Client: My target is a DUF2505 domain-containing protein from Micrococcales: MHLHHEQTLPLDVTAAGRLLSDADFVAHRASATGARVDDALVTGSPDSSFTVTVRRSVPSDQIPAQARAFVGDRLEIRQVEAWEPQSGDRRTGTVVLEITGTPVRLTGTLLLEASPDGAVLRYDGELKASVPLFGAAIEKSAAEQIVRTITLEKDATAAWIERHNLGDA

The starting design is an 87-residue minibinder: NSDEELEAMLQEVMAFMLEAVENEEEAEEFMKKFAEAFDDADDEDDLEKLFDALKTAARILQLPNAMRKLHESLDDNRRRRRRRRRR

A model of the two together, with the target as the first chain:
Amino acid sequence: MHLHHEQTLPLDVTAAGRLLSDADFVAHRASATGARVDDALVTGSPDSSFTVTVRRSVPSDQIPAQARAFVGDRLEIRQVEAWEPQSGDRRTGTVVLEITGTPVRLTGTLLLEASPDGAVLRYDGELKASVPLFGAAIEKSAAEQIVRTITLEKDATAAWIERHNLGDA
Amino acid sequence: NSDEELEAMLQEVMAFMLEAVENEEEAEEFMKKFAEAFDDADDEDDLEKLFDALKTAARILQLPNAMRKLHESLDDNRRRRRRRRRR
């Protein structure tokens, strides 16, 4: 299943790269859904390449207690963004999201481009669930949750920028 | 861990999945395909792959409700903090 989203930022590409590599911001954005954030790590630098690694987990509360021994108590979700060095008014990267212990995987490209009012952050990717018998239903459910997560993260990003007066610079 | 306990857990997971799949045609197709795969299984390895697929499907199909519940809990905490600041 193909997924696309974008967000306008009141920051130029350079300032947006500093935001996206800020460890405090990364932790803030990761917590936007309410899932437990088990790890939020930034390595590298916005002046070169950087990587954002986030691990979140969700309890299996919707599954009957008797079946939790079969499915496990928590579902772990791992996400990695790998950003290349900025080139002119443009910055590109990749993202991979995996549900641990499953063949469900989201892979995509990230793009920061200059705009008249700052920058636009774009995502374009593919969600696959190579699970026998259930792949279409799983992809639909995972896609709906990913879209909801993206919306919450976009709202958290906008709130962070406003609270820290980043758009005024 | 007896075979009876495993069967009971699989029945619970199956019941949950049939409720979680809102589209009746998809639910019927799922049941038909699962029954065919179960009948076609030749050995324990085939059955294990089928049960792993069922486990994965259940874990993912519960995500929308689980995440909504977590987000609702987060919003409740934010509202409580705002009320405390005004007082």

How does it sit?

Consultant: Nothing here is measured; a model predicts every structure and binding effect. The binder's third helix lies across the target's V58, V71, L75, V104 and I138. Its first helix meets target F70, and its second meets target L133 and F134. This is our initial working design.

Client: Does E12L+A66V+M67V make it a better or worse binder?

Consultant: Neither; predicted binding stays comparable. L12 packs against target I63 and P64, and V66 against target V58 and Q62, both previously just grazed. The shorter V67 loses methionine's contact with target V58. Gains and losses may cancel, and the working design stands.

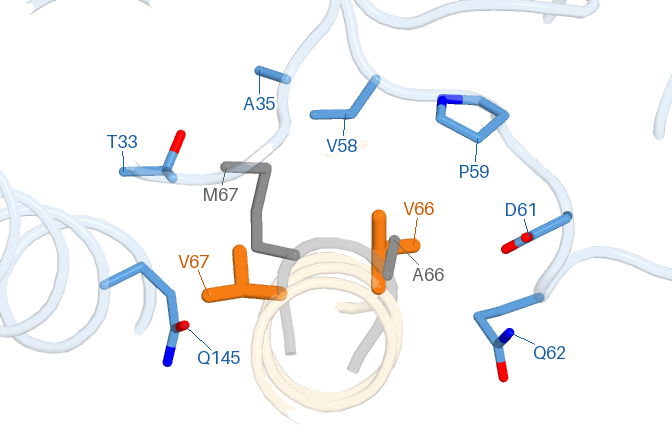
A66V and M67V near target V58, Q62 and Q145, with old side chains gray, new ones orange and target residues blue. Each close-up shows one of several predicted models, with close polar atoms joined by dashes; a bond that most other predictions lack is treated as absent in the text.

Client: Is binding preserved with F34Y+K55Y+I60H?

Consultant: No, it's predicted to fall, and no reliable pose emerges. Binder F34 normally touches target L133, and K55 target F70 and V71. I60 nestles among target I99, V104 and I138, where polar histidine may fit poorly, though any of the three substitutions could be responsible.

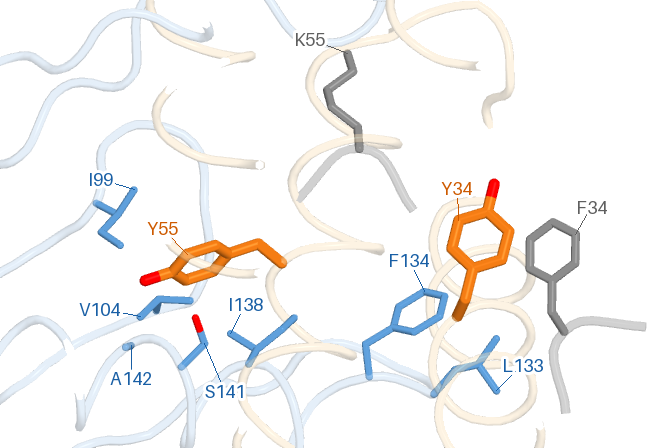
F34Y and K55Y overlaid on the earlier pose, with target L133, F134 and I138.

Client: State whether F51Y+A53G+R59L is favourable or unfavourable.

Consultant: Unfavourable in the prediction, with placement uncertain. Leucine cannot make R59's side-chain hydrogen bond to the target's V71 backbone. Glycine removes the methyl touching target F134 and may loosen the helix, while tyrosine adds a hydroxyl to the ring beside target F70.

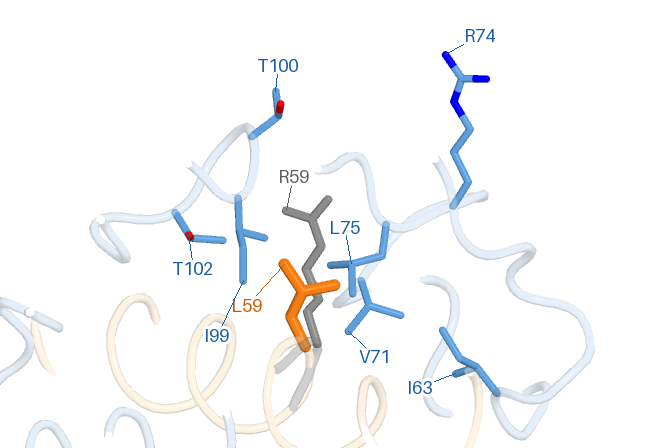
R59L near target V71, L75 and T100.

Client: Does F34W+A53I+M67L outperform the working design?

Consultant: No, it's predicted to underperform, without a dependable pose. Larger side chains may crowd target L133 and F134, which binder F34 and A53 already touch. Leucine also reshapes the contact with target V58 and Q145.

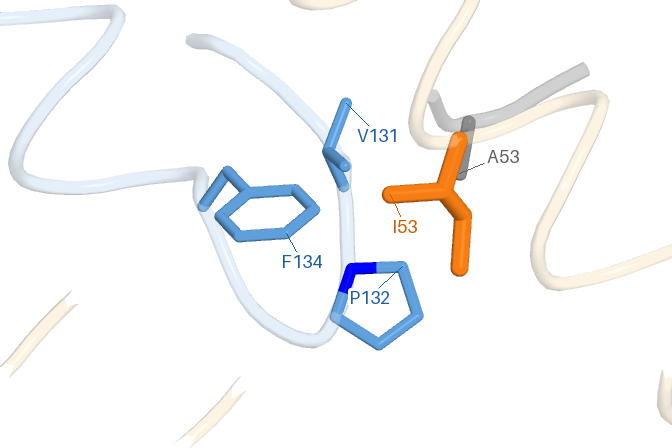
A53I near target V131, P132 and F134.

Client: Is M67K+L70K+L74I worth pursuing?

Consultant: No, it's expected to bind worse, and its position is unresolved. Binder M67 and L70 both cover target V58, so lysines plausibly bring charge onto a nonpolar patch. The effect of replacing L74, beside target G34, can't be separated.

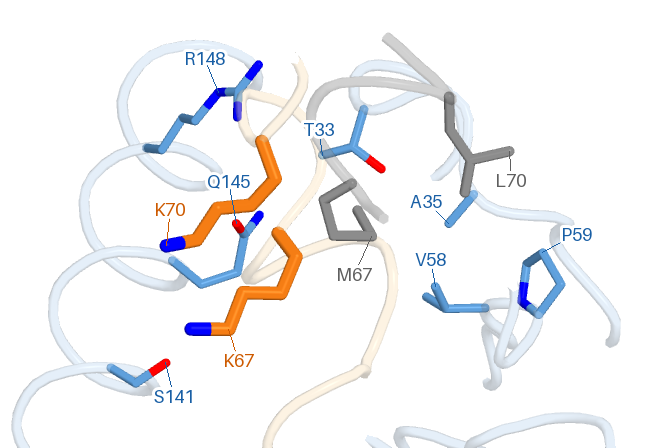
M67K and L70K overlaid on the earlier pose, near target V58, P59 and Q145.

Client: Is A58R+L61A better or worse?

Consultant: Worse, by prediction, with no trustworthy pose. Binder A58 only brushes target I63 and V71, and L61 target A137 and S141, so contacts explain little. Arginine may lack room, or losing leucine may weaken the binder's fold.

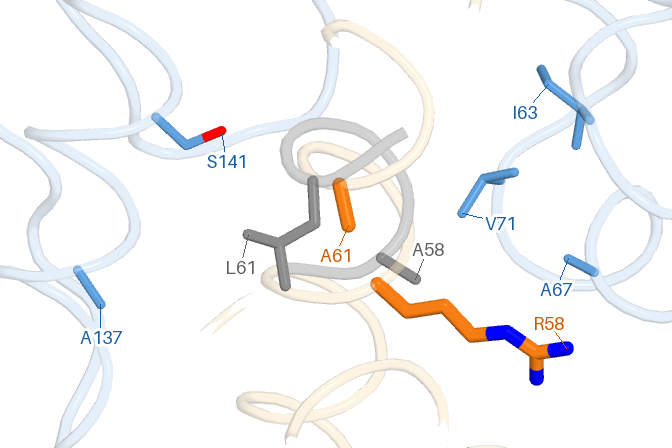
L61A and A58R near target I63, V71, A137 and S141.

Client: Does binding survive M67K+L70N?

Consultant: Predicted binding is reduced, and the model can't place the binder reliably. Again, polar side chains replace both hydrophobic ones over target V58.

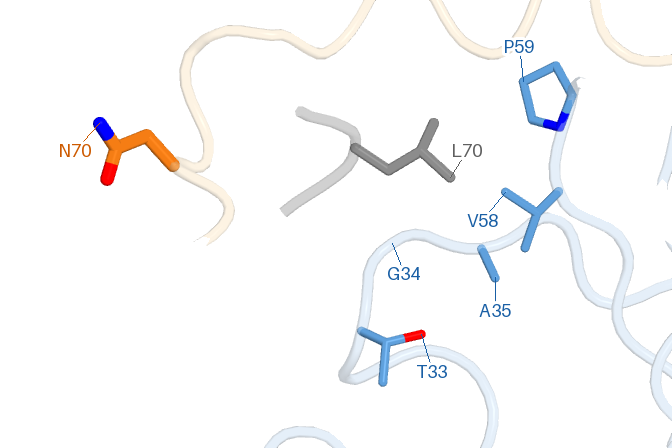
L70N overlaid on the earlier pose, near target G34, V58 and P59.

Client: Is F51L+K55L favourable or unfavourable?

Consultant: Neither; the prediction looks neutral. Binder position 51 lets go of target F70, while L55 keeps that contact but loses target V71. Binder F30 gains target I138 as other contacts fade. The ring at 51 seems dispensable here, but we keep the starting design.

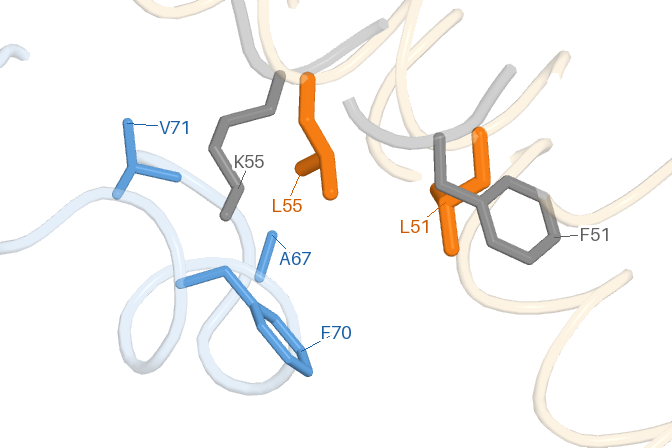
K55L and F51L near target A67, F70 and V71.

Client: Does M67F+L70N beat the working design?

Consultant: No, they're predicted to perform alike, so it isn't adopted. F67 keeps target V58 and Q145 and adds A35; N70 retains only target P59. This differs from the poorer M67K+L70N solely at 67, suggesting that this position prefers a large hydrophobic group to lysine.

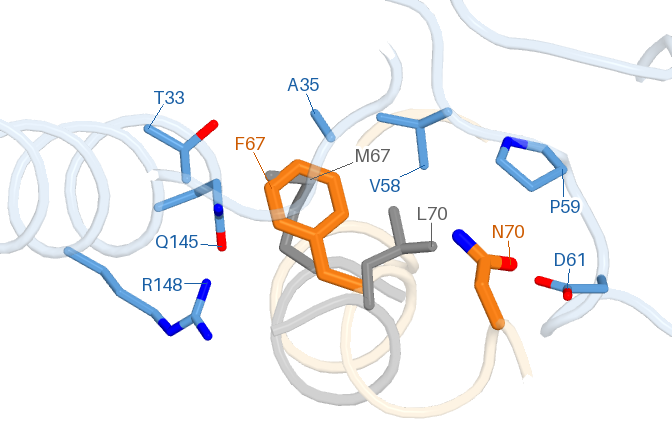
M67F and L70N near target A35, V58, P59 and Q145.

Client: Is E12Q+R68K worth taking further?

Consultant: Not for binding, which is computed to be about the same. Uncharged Q12 settles against target P64 and Q66, which glutamate only skims, while K68 loses arginine's faint contact with target R148. Both look peripheral.

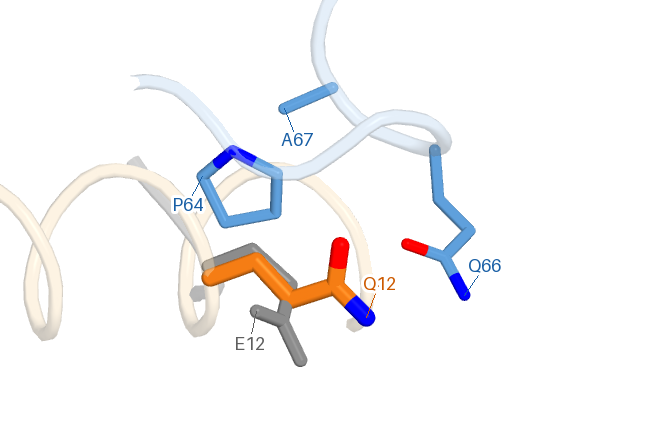
E12Q near target P64, Q66 and A67.

Client: Does N23D+H71T make a better or worse binder?

Consultant: A better one, as predicted, and it becomes the working design. T71 keeps histidine's packing on target L152 and adds hydrogen bonds to the target's T33 backbone, including one from its own backbone. The smaller residue may allow a closer approach. Binder position 23, in a loop, has no lasting contact before or after, so T71 is the likelier contributor, though it isn't isolated.

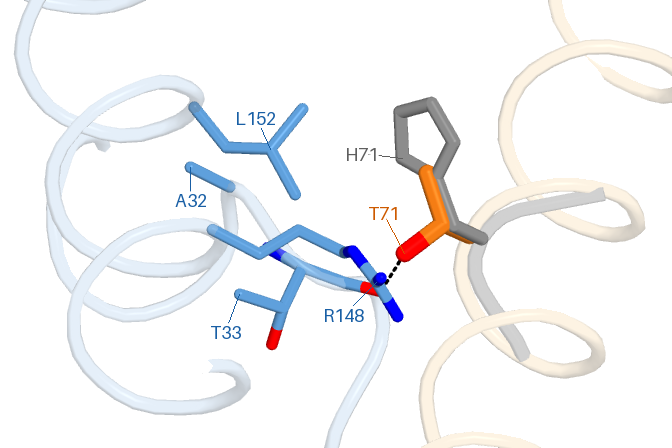
H71T near target T33, R148 and L152.

Client: Is binding preserved on adding E5L+L50F?

Consultant: No, it's predicted to drop sharply, leaving no credible pose. Binder E5 has no stable target contact and L50 just grazes target L133, so contacts don't explain this. Phenylalanine might disturb packing between the binder's helices.

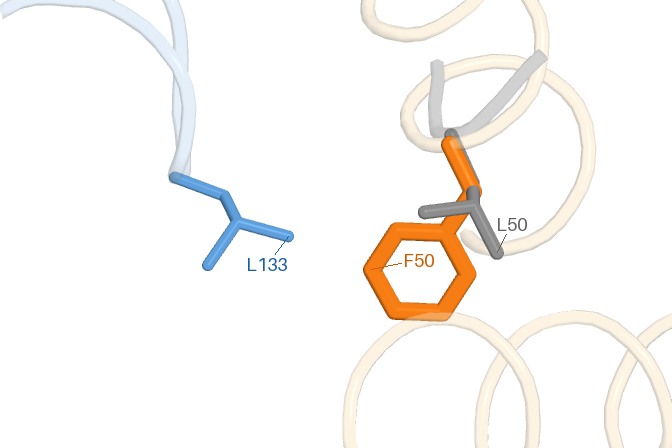
L50F near target L133.

Client: Is E5D+A58Q favourable or unfavourable?

Consultant: Strongly unfavourable in the model, with the pose uncertain. Neither original residue makes much contact. Both designs that enlarge binder A58 fare worse, hinting at limited room near target I63 and V71, but each carries another substitution.

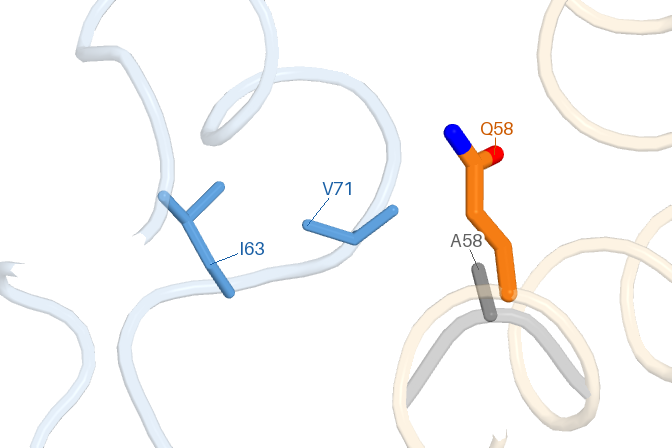
A58Q near target I63 and V71.

Client: Does K55Q+L63F outperform the working design?

Consultant: No, it's predicted to underperform, and no clear pose results. Binder L63 fits against target V58 and L75, where a rigid ring may be too bulky. Glutamine also replaces the lysine lying along target F70 and V71, so the cause is uncertain.

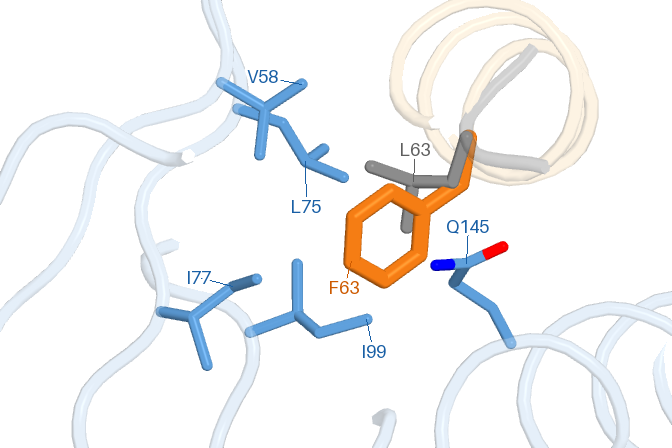
L63F near target V58, L75, I77 and I99.

Client: Is V13L+K33I+R59K worth pursuing?

Consultant: Yes, it's expected to bind better, and all three substitutions join the working design. I33 packs against target L133 and F134, where lysine only brushes L133; a hydrophobic side chain plausibly suits that pair. L13 loses target F70, and K59 keeps target V71 but drops L75. Binder E26 also reaches target S141, though near the like-charged E144. No substitution earns sole credit.

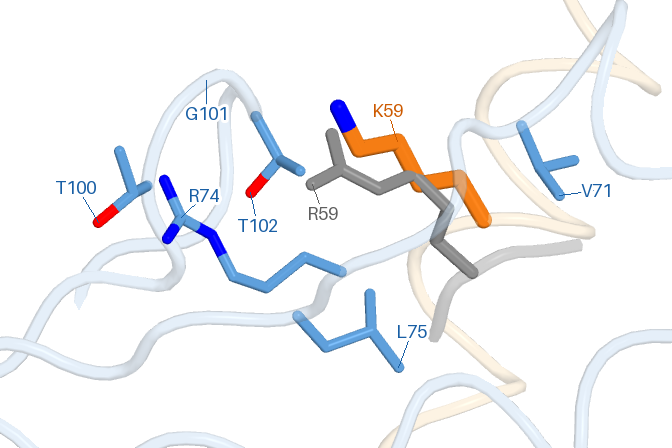
R59K near target V71, L75 and T102.

Client: Is K59Q+L70T better or worse?

Consultant: Much worse, the model predicts. Q59 keeps target V71 and adds T102. T70 trades target P59 for G34 and a hydrogen bond to target Q62. Meanwhile, binder A53 and A57 lose target P132 and F134, respectively. That loss, or removing the charge at 59, may matter, but contacts don't clearly explain so large a drop.

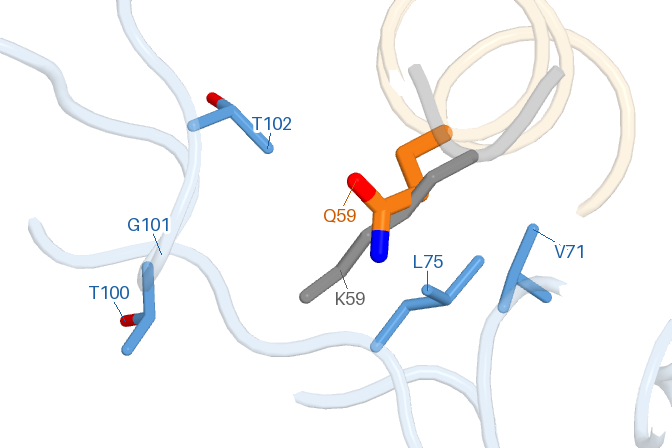
K59Q near target V71, L75 and T102.

Client: Is binding preserved with P64L+L70A?

Consultant: Preserved and greatly improved, by prediction, so both are kept. Binder P64 touches target A142, whereas L64 spans target S141, A142 and Q145. Removing proline from within the third helix also restores a backbone NH and may steady it. A70 rests on target G34 instead of P59, and binder M67 gains target I77. The two substitutions may share the benefit.

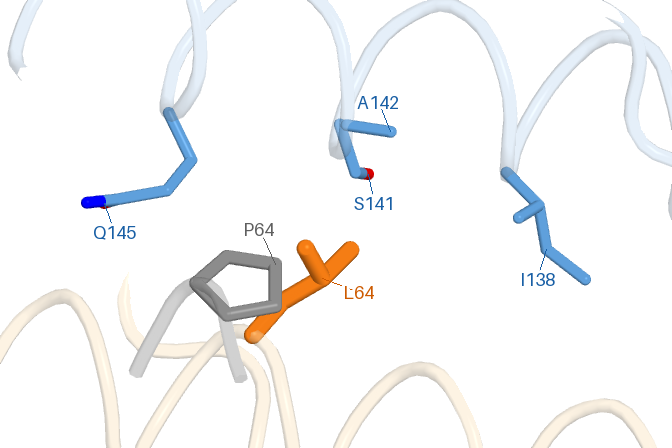
P64L near target S141, A142 and Q145.

Client: Which design is best overall, and what does this target want?

Consultant: The best carries V13L+N23D+K33I+R59K+P64L+L70A+H71T, with a confidently modelled interface and far better predicted binding than the start: NSDEELEAMLQELMAFMLEAVEDEEEAEEFMKIFAEAFDDADDEDDLEKLFDALKTAAKILQLLNAMRKATESLDDNRRRRRRRRRR

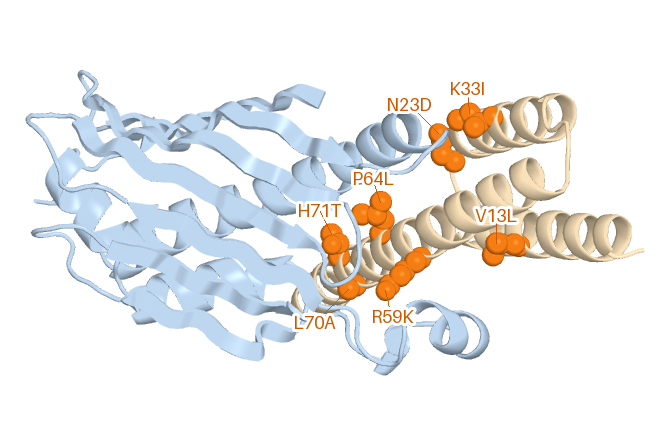
The final complex, target pale blue and binder pale orange, with changed side chains as orange spheres.

The predictions favor broad hydrophobic coverage. Binder F30, I33, L50 and L54, with small A53 and A57, surround target F134. Binder I60 meets target V104 and I138, L63 meets target L75 and I99, and L13 and F16 cover target F70. Binder position 67 suits methionine or phenylalanine over target V58, with leucine at 64 along the target's S141–Q145 helix. Alanine suffices at binder 70, lysine serves at 59, and threonine at 71 supplies hydrogen bonds to target T33 and Q145.

The predictions argue against lysine at binder 67. More tentatively, since these substitutions come in combinations, they discourage extra bulk at 50, 53, 58 or 63, histidine at 60, losing the positive charge at 59, and proline at 64.